An arginine on a loop, just beyond a helix, marks one edge of this site on a DUF4154 domain-containing protein from Chromatiaceae. The rest is mostly helical surface, with aromatic and aliphatic side chains among charged ones. The binder was a nanobody, numbered here sequentially along its chain.

Target: MFDAPTRGRIGRALWLALCLTCVALPGTAGESADLTRGLKVAYLYNFTRFVEWPRQAAEVPFVIAVIGDDPLAAALRQLEREGRRVGAAPIRIVQADAVAQIGDARILFVGTAAAARLPAILEAVADRPVLLVGDSPGFVGHGVAINFFLKPDILGEGERLRFAIDPRALQGRGLKVSSRLYDVAELVR

Starting nanobody: DVQLVESGGGLVQPGGSLRLSCAYSGSSSGIFSRDWYRQAPGKERELVAGIFSLPLFPADSTNYADSVKGRFTISRDSAKNTVYLQMNSLKPEDTAVYYCNAQYATSRSLLSYWGQGTQVTVSS

Here is the predicted structure of the unmutated complex.
């Protein structure tokens, strides 16, 4: 149980201001300490090797769209700069402000800054062959197919990036997912 | 930093075989993906085959481009720090420069290291 410092000397208003200061600072530990962005890029790219999308015409880009995480979108653009492809399809990164801007995205990443918009995003992409990926704690069991999280490394120091997979969020999307991805994910029931 | 050196390219008749090698030197700790790409004249570079050792996966995974499945085999010798591409039943459309590639994740981004390429020519 984590309490405010001794309350006898610090009033509730000061405690709230300290909490707001912590929240208002980039001192939300997750954002300022997101040392896993490169791993998220690596996993997002490599999910294309464990997930099969319905076929599209040749030369149609494989779009990875990002809503609510500009730094991740910028990191993903390295895939474009290196001419990376999924099969014959060139990878394109779309940094979107709204779900209407994602086009025919095959992967949609919903960042923490867009977490409140998840219900509307889910409605807009219902039944489309889009792999929904996020990293907000509130996404688990709420329609996101794959959700990243940090777990303490029991044998070492620091934290290890993990992901949960929700089979129900994949139903009706026409995606085929390798059993090997399920073997390493934390399964949402 | 990782340095990659390809070898084993050459001229071969249709139906023939070649084995490409990619030796990884330097600091190779932390590489999670080791891939072969190819680029034919006038075409974009494409993935041919890859071996992935993602942090959560207990064993290496492989995948292949549809055009080479059943004909090409990627393998790795960890003791020699070398990745091989065995190419069987070669076709003229397999003619390309073949590149090996390694992927390494930093805290901020994905880094890639590329070899110099080795020419494979399939000609009757």

All structures and changes in binding came from computation, not experiment. Each candidate was compared with its parent, the best design so far.

Initially, the nanobody's CDR2 laid L54, L56 and F57 against a largely hydrophobic patch including target Y43, F50 and F163. CDR3 made backbone hydrogen bonds with target R37 and G38. The loop arginine, R84, hydrogen-bonded to binder Y37, N101 and S112.

## Candidate 1

F57L with S112G ranked about level with the parent. Binder F57 had packed against target F50, L181 and V184; in a shifted pose, leucine met Y43, N46 and F50. Glycine gave up the serine's hydrogen bonds to target E82 and R84, while binder S109 settled against target A75. Gains and losses may have cancelled, and the parent stayed.

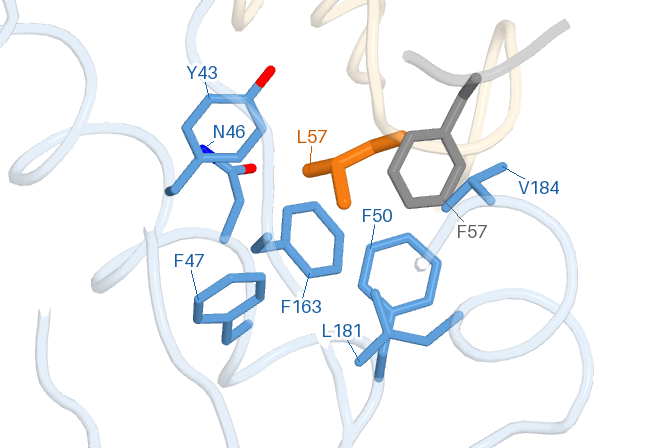
F57L near target Y43, N46, F50, L181 and V184, with the old side chain gray, the new orange and target residues blue. Throughout, dashed lines are the polar contacts of just the one model drawn; some don't hold up in repeat predictions, and the text doesn't count them.

## Candidate 2

L54M with A105L was less likely to bind, by the model. Binder L54 had rested on target Y43 and N46, and A105 on G38 and L39. Leucine might crowd that close approach to the helix, but no reliable pose emerged to show it.

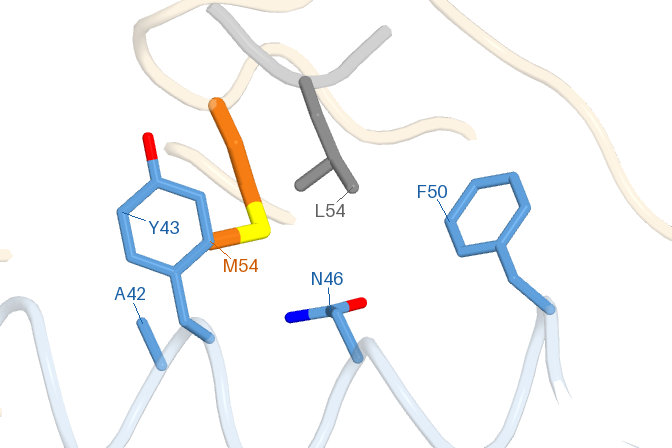
L54M beside target A42, Y43, N46 and F50.

## Candidate 3

L56F with S112M ranked lower. The mutations enlarged the binder side chain lying on target R162 and F163 and removed the hydroxyl bonded to target E82 and R84. The complex was too uncertain to separate their effects.

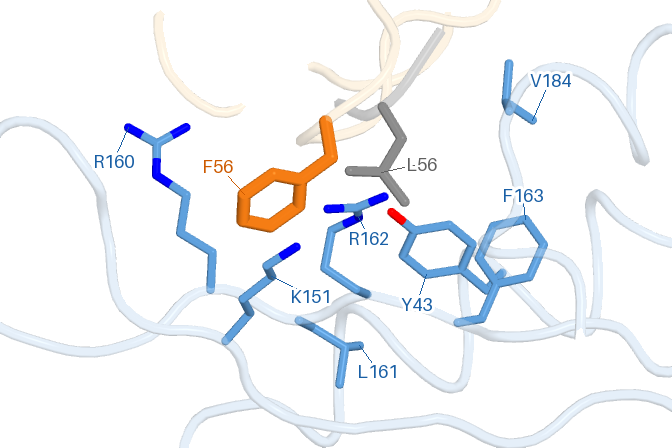
L56F near target Y43, R162, F163 and V184.

## Candidate 4

S109Q with S112R fell far down the ranking. Binder S109 had only grazed target G38, A75 and Q78. An arginine at 112 could pair with target E82 but also repel R84, a possibility left open without a dependable pose.

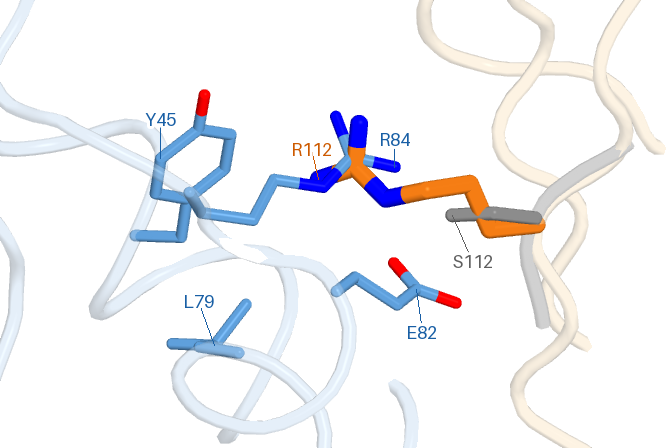
S112R, laid onto the parent's pose, near target Y45, L79, E82 and R84.

## Candidate 5

L56V with L111F lowered the modelled likelihood of binding. Valine shortened the side chain against target R162 and F163, whereas binder L111 had no consistent target contact. The placement became uncertain, and neither mutation could be singled out.

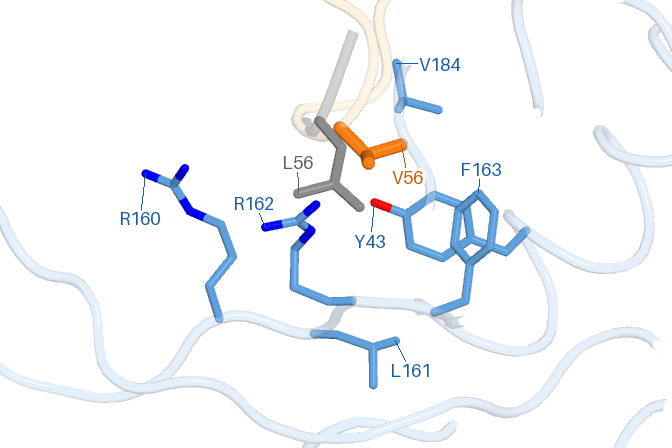
L56V near target Y43, R162, F163 and V184.

## Candidate 6

S53T left the ranking essentially unchanged. Neither serine nor threonine at this CDR2 position steadily touched the target, so the extra methyl presumably had nothing to offer. It was not kept.

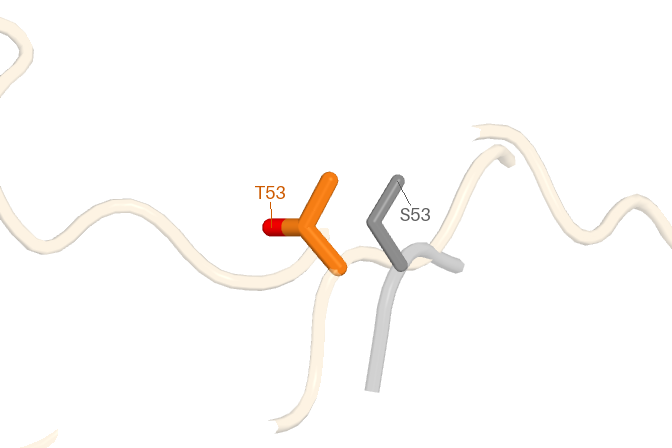
S53T, with no target residue close enough to be drawn.

## Candidate 7

L56Y with L111F ranked below the parent. Tyrosine put a large, hydroxyl-bearing ring where leucine had met target R162 and F163, and no trustworthy pose resulted. L111F had now appeared in two unfavorable pairs, though never alone.

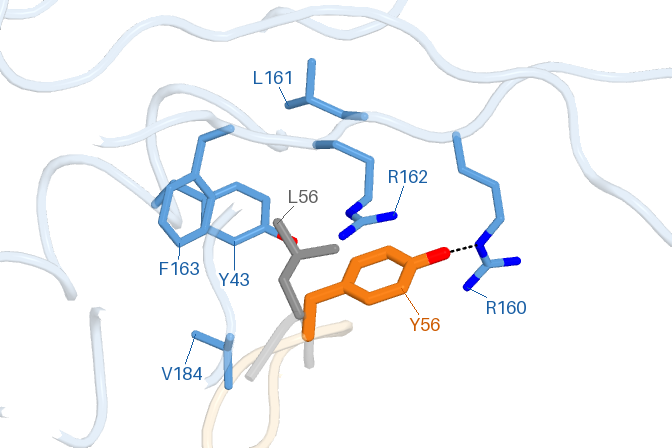
L56Y near target Y43, R162, F163 and V184.

## Candidate 8

L56V alone was about as likely to bind as the parent, by the model, and was not adopted. Valine lost target R162, kept F163 and picked up Y43 and V184. Candidate 5's drop therefore pointed to L111F, alone or in combination, although the contacts did not explain it.

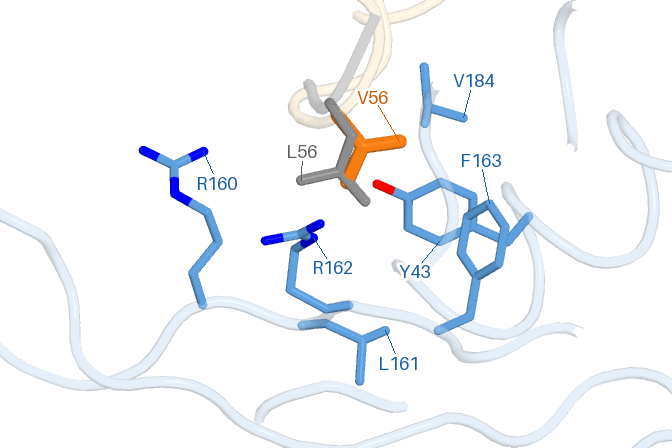
L56V beside target Y43, R162, F163 and V184.

## Candidate 9

L54M alone made no real difference to the ranking, and the parent remained. Methionine packed against target A42 and Y43 instead of Y43 and N46, while binder S107 lost its backbone hydrogen bond to target R37. That tolerance implicated A105L, or the pairing, in candidate 2.

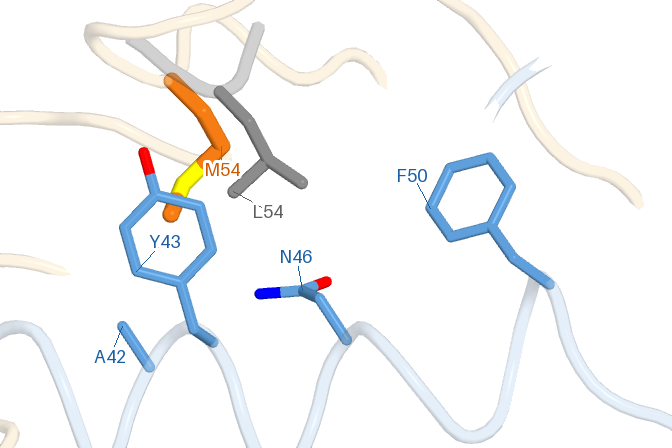
L54M near target A42, Y43, N46 and F50.

## Candidate 10

L56M ranked alongside the parent and did not replace it. The flexible methionine kept target R162 and F163 and reached Y43 and V184, and binder F52 added packing against target F50. This patch seemed to accept several nonaromatic hydrophobic shapes without rewarding the extra contact.

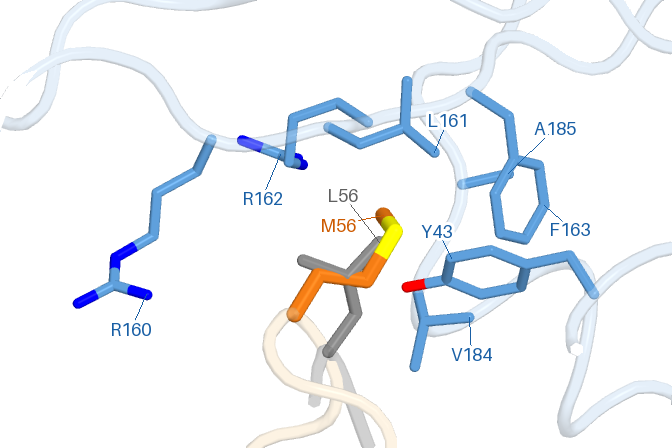
L56M among target Y43, R162, F163 and V184.

## Candidate 11

G50K with S109P was less likely to bind, by the model. Binder G50 had brushed target R49, so lysine may have brought bulk and like charge too close. Proline could also have constrained CDR3 near target G38, A75 and Q78. No credible pose distinguished these explanations.

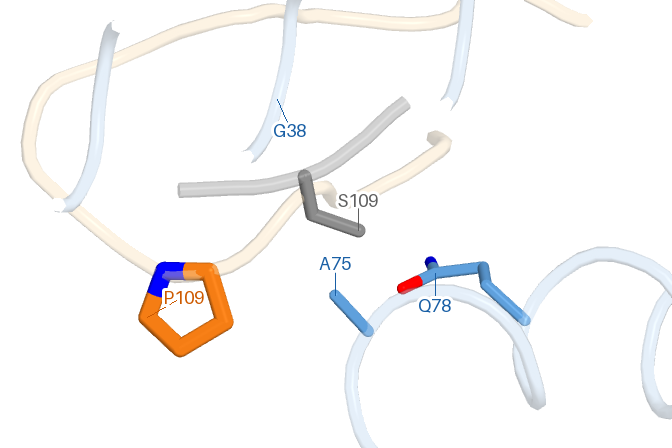
S109P near target G38, A75 and Q78.

## Candidate 12

P58R with S112T ranked lower. Binder P58 had scarcely met target V184, but its ring may have shaped CDR2. Threonine retained a hydroxyl for target E82 and R84 while adding a branch. With the pose unresolved, so was the cause.

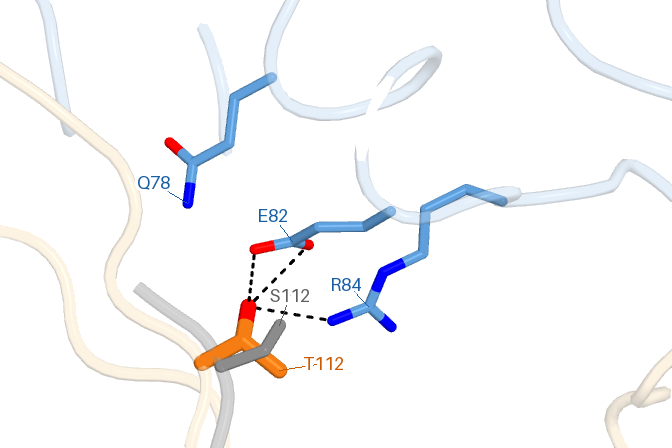
S112T near target Q78, E82 and R84.

## Candidate 13

R108S with S112D also came out below the parent. Binder R108 had only skimmed target R37, G38 and A75. Aspartate at 112 faced the reverse of arginine's problem, suiting target R84 but potentially repelling E82. No reliable pose confirmed this.

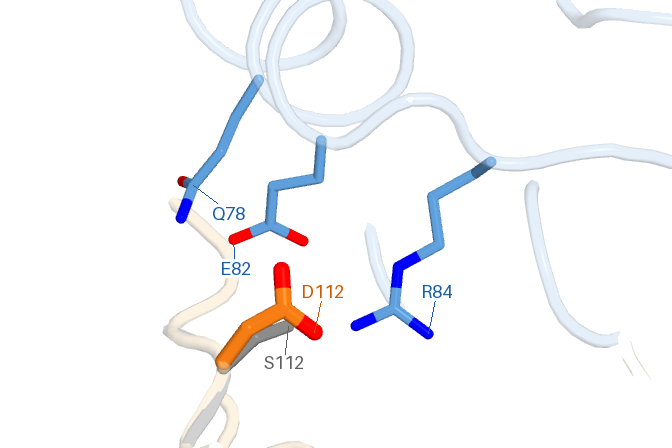
S112D, laid onto the parent's pose, near target Q78, E82 and R84.

## Candidate 14

L54F with S109D reduced the predicted chance of binding. A rigid ring may have fitted against target Y43 and N46 less easily than leucine or methionine. However, aspartate also introduced charge near target G38, A75 and Q78, and the complex was poorly defined.

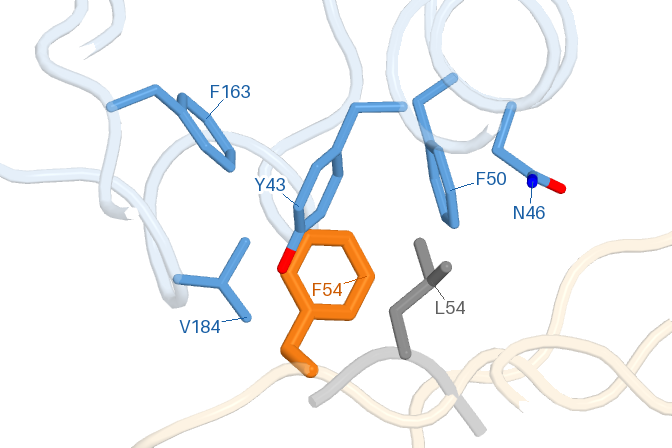
L54F near target Y43, N46, F50 and F163.

## Candidate 15

F32W was far more likely to bind, by the model, and became the parent. In CDR1, phenylalanine had packed only against target A42; tryptophan kept that contact and extended to Y45 and R84. Its broad indole suits both an aromatic neighbor and arginine's flat, charged group, which plausibly explained the gain.

The pose shifted too. Binder S33 gained a hydrogen bond to target R84 as binder Y37 lost one. Binder F52 now packed against target Y45, and the backbone of binder L56 hydrogen-bonded to target Y43. As the sole mutation, F32W earned the credit, though the benefit may have been spread across this rearrangement.

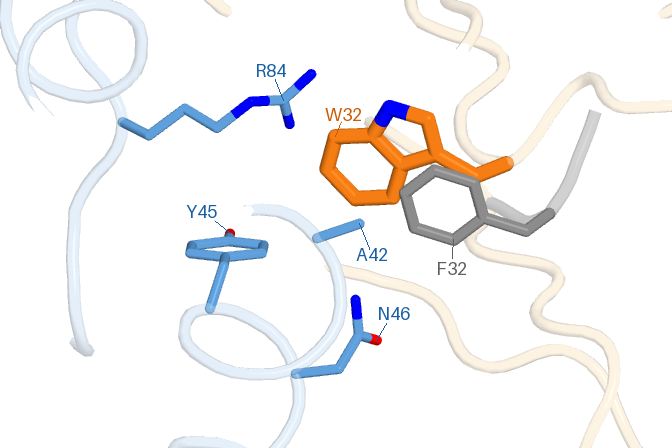
F32W beside target A42, Y45, N46 and R84.

## Candidate 16

R108W with S112M ranked far below the new parent. Tryptophan, like arginine, only grazed target R37 and A75, now brushing D34 too. Methionine replaced the hydrogen bond to target E82 with packing. Binder W32 also lost target R84, and binder S109 lost target A75. These losses may explain the fall, though neither mutation was isolated.

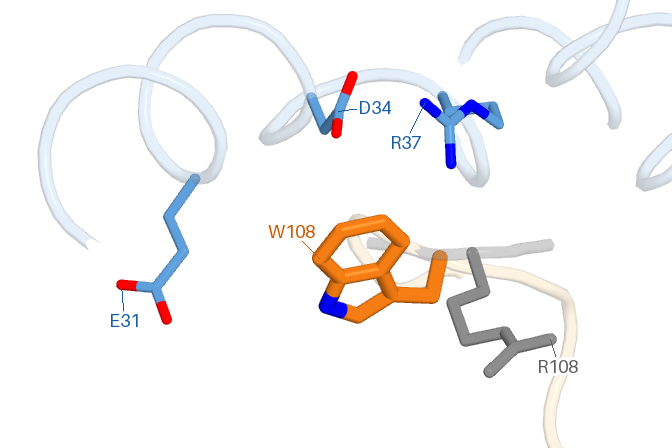
R108W near target E31, D34 and R37.

## Candidate 17

F52Y with F57Y was much less likely to bind, by the model. Binder F52 had packed against target Y45 and R49, and F57 against Y43, F50, L181 and V184. Burying a hydroxyl in the latter patch could be costly, but without a dependable pose either tyrosine might have been responsible.

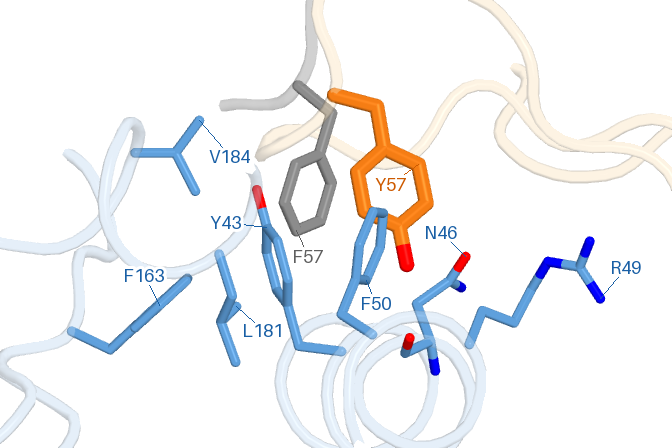
F57Y, laid onto the parent's pose, near target Y43, F50, F163, L181 and V184.

## Candidate 18

F52Q with R108N ranked higher, and both mutations were kept. Glutamine retained packing against target Y45 but let go of R49. Asparagine hydrogen-bonded to target R37, which the arginine had merely brushed, and may have relieved repulsion between like charges. Binder L47 gained contact with target R84, while binder S109 lost target A75. Which mutation mattered more remained unknown.

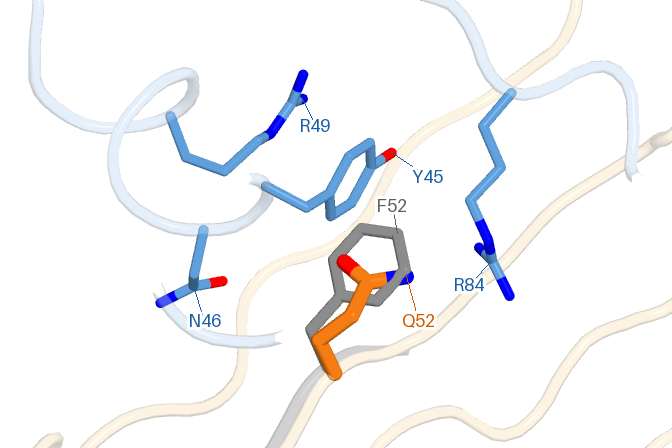
F52Q near target Y45, N46, R49 and R84.

## The final design

Candidate 18 was the overall best. Carrying F32W, F52Q and R108N, it ranked far above the start and had a confidently predicted interface.

Final nanobody: DVQLVESGGGLVQPGGSLRLSCAYSGSSSGIWSRDWYRQAPGKERELVAGIQSLPLFPADSTNYADSVKGRFTISRDSAKNTVYLQMNSLKPEDTAVYYCNAQYATSNSLLSYWGQGTQVTVSS

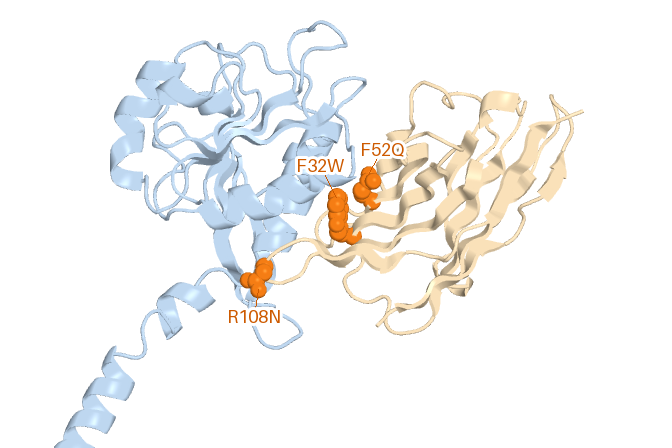
The final complex, target pale blue and binder pale orange, with side chains that differ from the start as orange spheres.

## What the target wants

Most clearly, the predictions favored tryptophan at binder position 32, spanning target A42, Y45 and R84. In the final model, R84 was also held by binder S33 and Q103 through hydrogen bonds, L47 through packing and D35 through a salt bridge, which had originally been with target R49.

The patch around target Y43, F50, F163, L181 and V184 suited hydrophobic side chains at binder 54, 56 and 57. Methionine at 54 or 56 and valine at 56 were tolerated without benefit. In CDR3, the favored design kept a small A105, backbone hydrogen bonds from T106 and S107 to target G38 and R37, and the S112 hydroxyl on target E82. Neutral amides at binder 52 and 108 were favored as a pair.

The predictions argued against aromatics at binder 54, 56 and 111, leucine at 105, bulk or charge at 112, and tyrosines at 52 and 57. All came from paired mutations, so they were cautions rather than individually established effects.